Client: How does a binder grip a surface crowded with arginines around a small hydrophobic patch? The target is a GNAT family acetyltransferase from unclassified Hyphomicrobiales, and the design is a 77-residue minibinder.

Target: MGGKTRLRQDSPGAGQPAIRLRRARADDRSFVRSLYLVNARVHLSALGPVDEDALRARFERTYRQYQASIICLAAQRIGWLQVKEAKDQIHIGQLHLIPSHRNCGIGGRLIRAILVRAQESGRPVELNVIRGNPAIHLYQRLGFRLIGEDAEKLQMRWDARGKDGENPAGA

Starting design: MEEEIFIRLRLRPGDPDEEPEYVEIFETDANGRKVYVIIEQGPPEEGLTDEELEEFEREFEELAERIKEEIIRLLRR

Predicted starting complex, target first:
């Protein structure tokens, strides 16, 4: 791995490489599971001892291939996103990036793309974030607000602007 | 106040509220403002073979690259 993945000399005439999402396929499962386990272990270990078999079982219970998209820069898989879209609501269930591509604005771009679609359809967006995960700050900057919590996670919600109001960043 | 511009293009629109099958996101600048471009491809017809789905994906990738080049060219005018 050569550090951060970079396009050779940048795209023709463009500055930043494009982020591409495609639907997850069966041969992505090993990548998806490995990244889930690494990320879940990091955040859950701050809350107490981690049972590795329980983490694997949680992945099996929650992963839905047909709701999952692979996040790519050029041909490289750099993460995955699981979103459940319904007529009246969008739920972001998972967002995982490999370490070299965290904190580079990629997560924000992905969430903003969802918020643009949600705004156009008038649907709220909800998500859960594990306590202590710094991603909560990104969500707050984008206009998500806390609506619930338990010992492990915070439940957050973004509402589509029905008036000329203070929706997040206008992402 | 930060001003950001979003351009959303939906290829194969169908139901605009349906989750897109493929998405390409890039950013560029126009007149000192940050522009975020989102190119979406709606889902293909049901019943496609794996080979047809691969071709569908390939066609989107080629089209998205051409669209990206044109948007960047137009915004530099």
């Amino acid at each position: 791995m050569g550090g951060k993945t970079r396009l050779r000399q940048d795209s023709p005439g463009a500055g930043q490489p494009a982020i591409r999402l495609r639907r997850a396929r069966a041969d992505d499962r090993s990548f998806v599971r490995s990244l889930y386990l690494v990320n879940a272990r990091v955040h859950l270990s701050a809350l107490g001892p981690v049972d590795e078999d329980a983490l694997r079982a949680r992945f099996e219970r929650t992963y839905r291939q047909y709701q999952a998209s692979i996040i790519c820069l050029a041909a490289q898989r750099i993460g995955w996103l699981q979103v459940k879209e319904a007529k009246d609501q969008i739920h972001i269930g998972q967002l995982h990036l490999i370490p070299s591509h965290r904190n580079c604005g990629i997560g924000g771009r992905l969430i903003r793309a969802i918020l643009v679609r949600a705004q156009e359809s008038g649907r709220p967006v909800e998500l859960n974030v594990i306590r202590g995960n710094p991603a909560i700050h990104l969500y707050q900057r984008l206009g998500f607000r806390l609506i619930g919590e338990d010992a492990e996670k915070l439940q957050m919600r973004w509402d589509a602007r029905g008036k000329d109001g203070e929706n997040p960043a206008g992402a | 106040m930060e001003e950001e511009i979003f351009i959303r293009l939906r290829l194969r629109p169908g139901d605009p509220d349906e989750e897109p099958e493929y998405v390409e996101i890039f950013e560029t600048d126009a007149n000192g403002r940050k522009v975020y471009v989102i190119i979406e491809q709606g889902p293909p017809e049901e019943g496609l073979t794996d080979e047809e789905l691969e071709e569908f994906e390939r066609e989107f990738e080629e089209l998205a690259e051409r669209i990206k080049e044109e948007i960047i060219r137009l915004l530099r005018r």

Consultant: The binder pairs its second strand with a target strand, lays hydrophobic side chains against a neighbouring helix, and meets the arginines with glutamates. All structures and binding effects here are computed rather than measured.

Client: How does replacing binder Asp17 with Asn change affinity for the target?

Consultant: The prediction leaves it about unchanged. This loop residue still rests against target Ser121 but loses a backbone hydrogen bond to target Arg123, while binder Tyr36 gains contact with target Arg109. The charge seems dispensable, and the starting design remains the baseline.

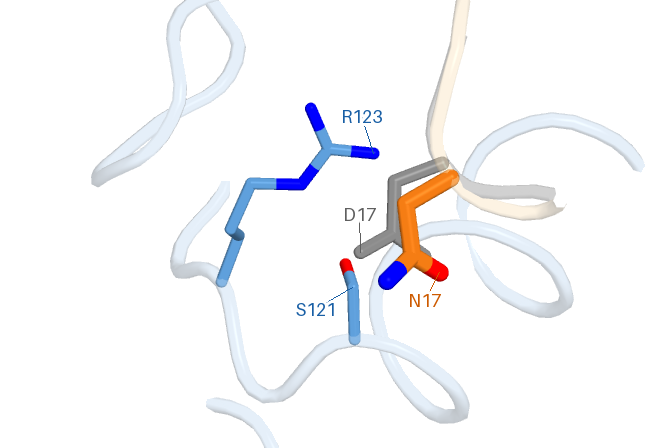
Asp17 to Asn, with the old side chain gray, the new one orange, and target Ser121 and Arg123 blue. Only one of the repeated predictions is pictured each time, with dashes for its possible hydrogen bonds; a bond that most other predictions lack is treated as absent in the text.

Client: Consider binder Glu27 to Thr. Does it raise, lower, or preserve binding?

Consultant: It is predicted to preserve it. This second-strand position trades a salt bridge with target Arg109 for a backbone hydrogen bond with target Gln16, perhaps an even exchange. The baseline stays.

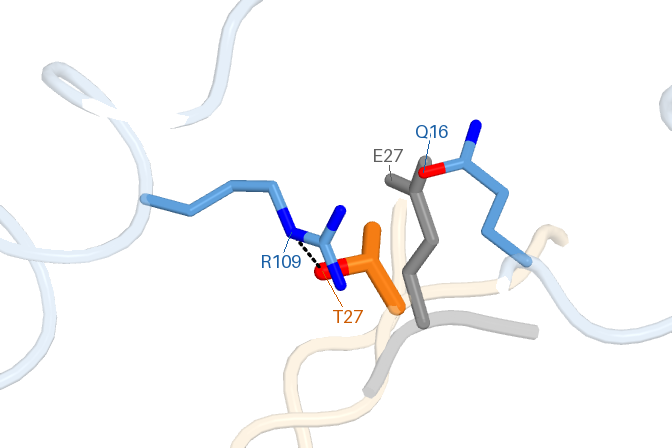
Glu27 to Thr, with target Gln16 and Arg109.

Client: Does binder Glu19 to Arg weaken or strengthen the association?

Consultant: It strengthens the modelled association. The loop glutamate bridges to target Arg23 but sits beside the like-charged target Glu85. Arginine gives up that bridge, lies against target Gln67 and Glu85, and hydrogen-bonds to target Ser69 and the Tyr66 backbone. Either relieved repulsion or the new contacts could explain the gain. This candidate becomes the baseline.

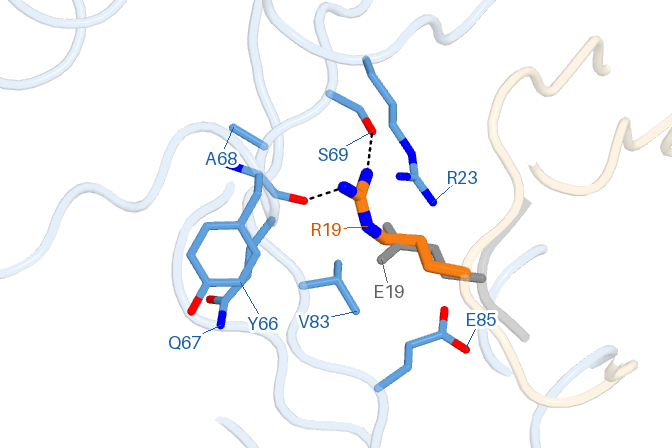
Glu19 to Arg, with target Arg23, Tyr66, Gln67, Ser69 and Glu85.

Client: How does binder Glu4 to Ala change affinity?

Consultant: It is expected to stay about the same. The first strand loses a salt bridge with target Arg112, and alanine finds no lasting contact, so that bridge apparently contributes little. Glu4 is retained.

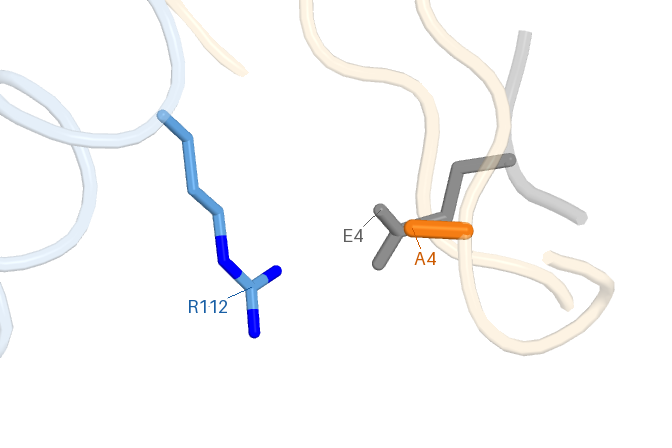
Glu4 to Ala, with target Arg112.

Client: Consider binder Met1 to Tyr. Does it raise, lower, or preserve binding?

Consultant: It preserves predicted binding. Neither terminal residue holds on to the target. Binder Pro20 and Glu21 gain backbone hydrogen bonds to target Arg23 without evident benefit, and the baseline stands.

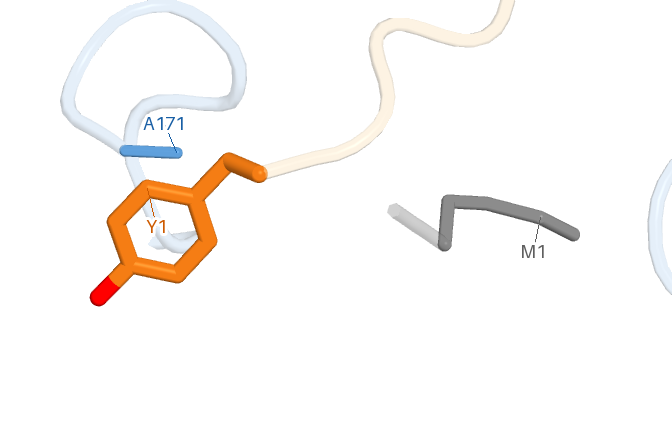
Met1 to Tyr, with the old binder laid onto the new pose and target Ala171 shown.

Client: Does binder Asp17 to Glu weaken or strengthen the association?

Consultant: Neither, by the prediction. The longer side chain touches target Lys87 instead of Ser121 and the backbone bond to target Arg123 survives, while binder Tyr36 leaves target Arg109. The position looks tolerant, and Asp17 stays.

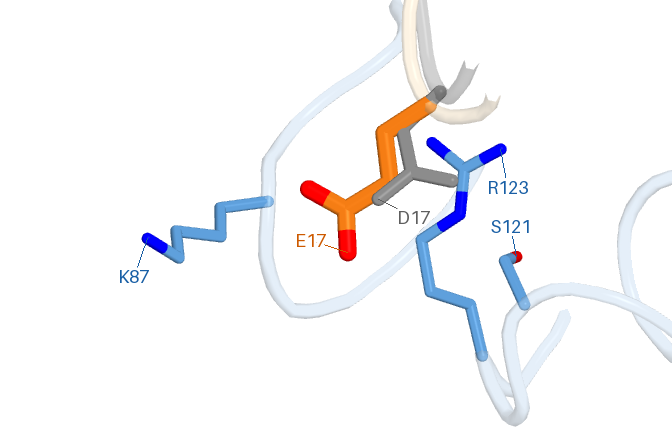
Asp17 to Glu, with target Lys87, Ser121 and Arg123.

Client: How does binder Glu40 to Lys change affinity?

Consultant: It lowers predicted affinity sharply. Glu40, on the third strand, forms a salt bridge with target Arg117. With lysine, the binder cannot be placed reliably, so its contacts are unknown. A plausible cause is that an attraction turns into repulsion on an already positive surface. The baseline keeps Glu40.

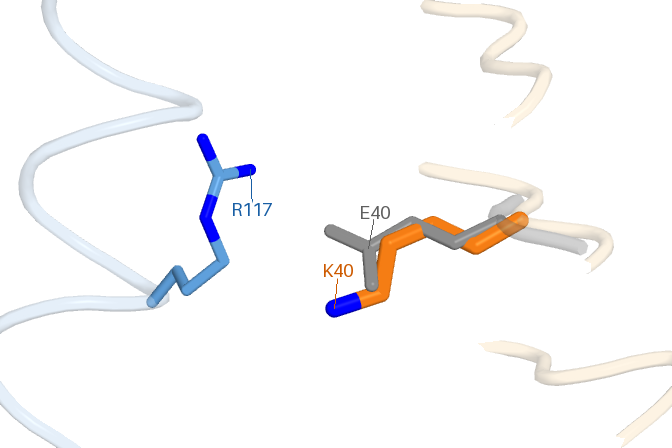
Glu40 to Lys, with target Arg117.

Client: Consider binder Arg19 to Ser. Does it raise, lower, or preserve binding?

Consultant: It preserves computed binding. Serine still touches target Glu85 but loses the contacts with target Tyr66, Gln67 and Ser69. That suggests arginine's advantage over glutamate comes mainly from removing a negative charge beside Glu85. Arg19 remains in the baseline.

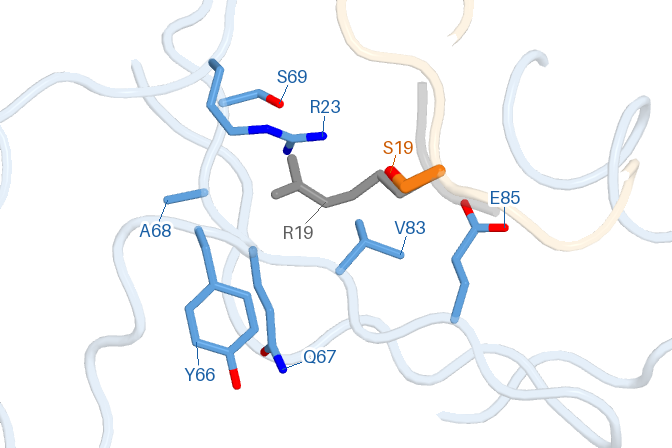
Arg19 to Ser, with target Tyr66, Gln67, Ser69 and Glu85.

Client: Does binder Phe26 to Tyr weaken or strengthen the association?

Consultant: It is predicted to do neither. Either ring on the second strand covers target Ala18. Hydrogen bonds appear between the backbones of binder Glu21 and target Arg23, and between binder Tyr36 and target Arg112, but bring no clear advantage. Phe26 stays.

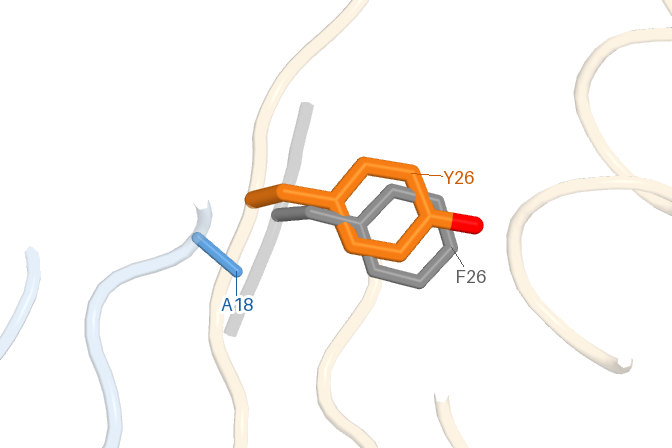
Phe26 to Tyr, with target Ala18.

Client: How does binder Pro13 to Gly change affinity?

Consultant: It raises predicted affinity, although neither loop residue steadily touches the target. Binder Glu21 gains the backbone bond to target Arg23, while binder Glu57 loses its salt bridge with target Arg25. That backbone bond also appears in neutral candidates, so the contacts do not explain the result. Glycine may let the loop settle more comfortably. This is the new baseline.

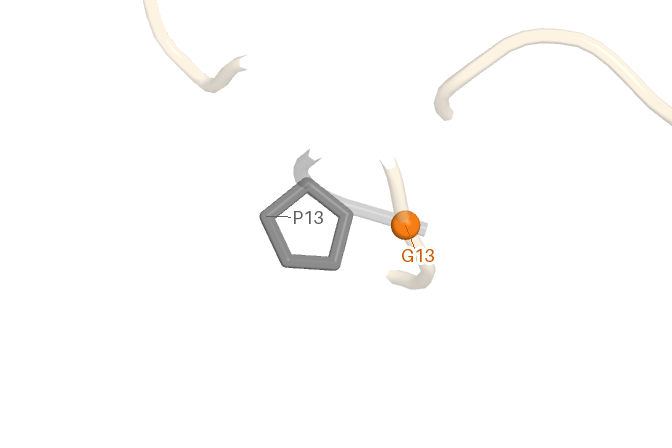
Pro13 to Gly, with no target residue close enough to be drawn.

Client: Consider binder Ile72 to Val. Does it raise, lower, or preserve binding?

Consultant: It is expected to preserve it. This helix position makes no stable target contact with either side chain, which may be why removing one carbon matters little. The baseline is unchanged.

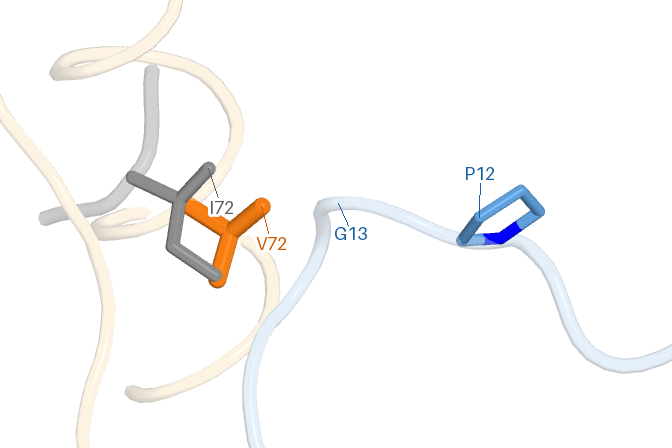
Ile72 to Val, with target Pro12 and Gly13.

Client: Does binder Phe6 to Met weaken or strengthen the association?

Consultant: Neither, as modelled. The first-strand ring sits against target Arg112 and Val116, whereas methionine only grazes them. Binder Ile25 gains contact with target Arg109, and binder Arg8 loses contact with target Arg117. The ring seems inessential, though the baseline keeps it.

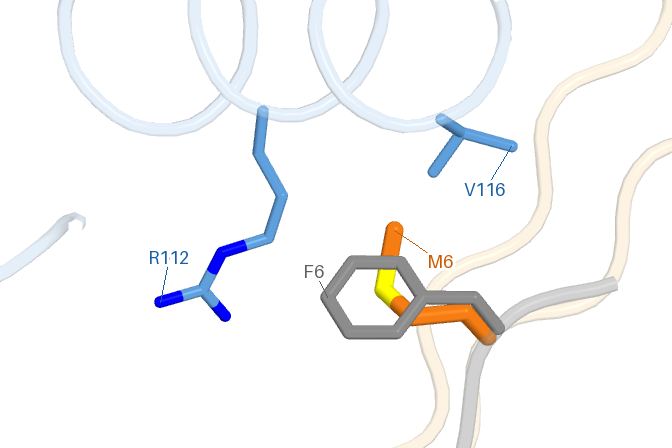
Phe6 to Met, with target Arg112 and Val116.

Client: How does binder Glu61 to Gln change affinity?

Consultant: Computed affinity hardly moves. In the baseline, this helix residue both leans on target Arg20 and forms a salt bridge with it. Glutamine keeps only the packing. Binder Glu24 and Glu65 may already offer that arginine enough negative charge. Glu61 stays.

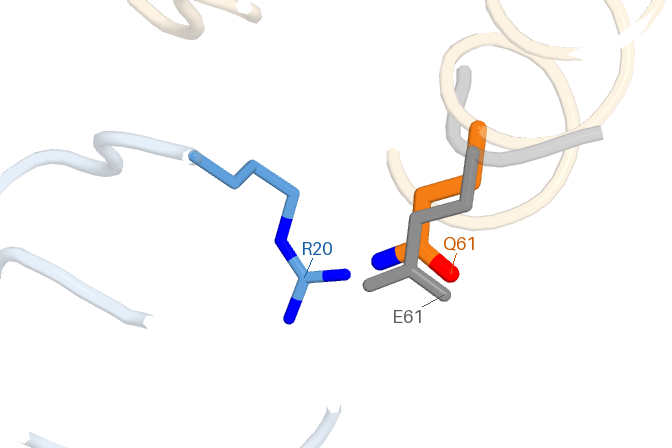
Glu61 to Gln, with target Arg20.

Client: Consider binder Tyr22 to Phe. Does it raise, lower, or preserve binding?

Consultant: It is predicted to raise it. Both rings lie against target Arg22 from the second strand. Nearby, binder Pro20 gains a backbone hydrogen bond to target Arg23 as binder Glu21 loses one. Dropping the hydroxyl might ease desolvation or adjust how the strand sits, but the contacts do not settle the cause. This candidate becomes the baseline.

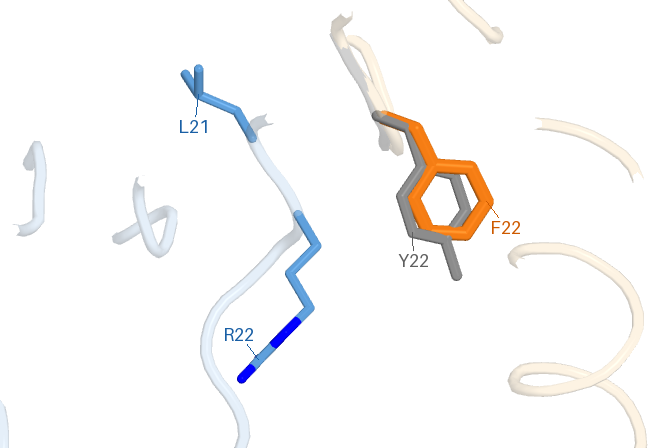
Tyr22 to Phe, with target Leu21 and Arg22.

Client: Does binder Arg19 to Pro weaken or strengthen the association?

Consultant: It weakens the predicted association. In this baseline, Arg19 also lies against target Arg23, despite their like charges, and makes a backbone hydrogen bond to it. Proline keeps only the contact with target Glu85. Binder Pro20 also loses its bond to target Arg23, and binder Asp17 leaves target Ser121. Since serine is tolerated with similarly sparse contact on an earlier baseline, proline's rigid backbone is the likelier cause. Arg19 stays.

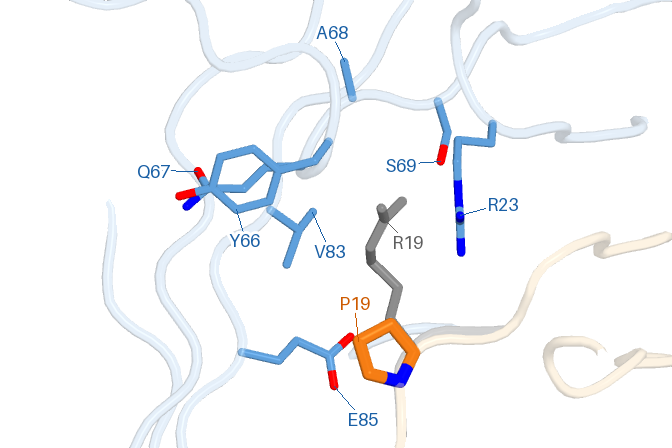
Arg19 to Pro, with target Arg23, Tyr66, Gln67, Ser69 and Glu85.

Client: Which design comes out best overall?

Consultant: The one carrying Glu19 to Arg, Pro13 to Gly and Tyr22 to Phe. Its predicted binding is far better than that of the starting design, and its interface is modelled with confidence.

Final design: MEEEIFIRLRLRGGDPDERPEFVEIFETDANGRKVYVIIEQGPPEEGLTDEELEEFEREFEELAERIKEEIIRLLRR

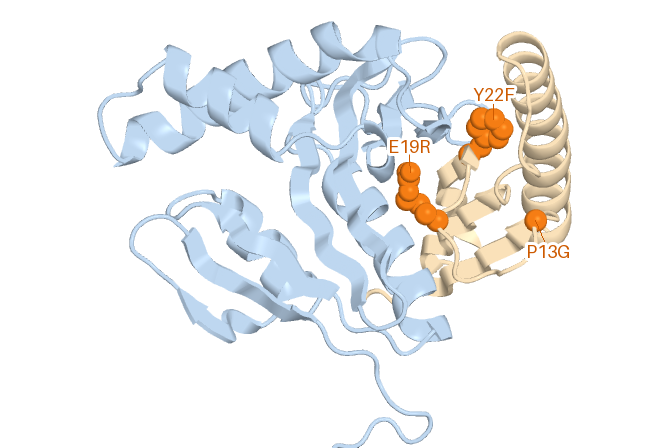
The final complex, with the target pale blue, the binder pale orange, and the replacements Gly13, Arg19 and Phe22 as orange spheres.

Client: So what does this target want from a binder?

Consultant: The predictions favor a paired strand, with binder Val23 and Ile25 bonded to the backbone of target Leu21 and Ile19. Hydrophobic binder Ile25 and Ile38 cover the patch formed by target Leu110, Ala113 and Val116. No candidate varies those binder positions, so their importance is inferred from the structure.

Around that core, the predictions favor acidic side chains facing the arginines, notably binder Glu40 opposite target Arg117. The salt bridges from binder Glu4, Glu27 and Glu61 each appear expendable, although those candidates only remove a charge, whereas lysine at 40 reverses one.

Elsewhere on the binder, they favor phenylalanine over tyrosine at 22, glycine over proline at 13, and arginine or serine at 19. They argue against a positive charge at 40, and against either an acid or a proline at 19, beside target Glu85.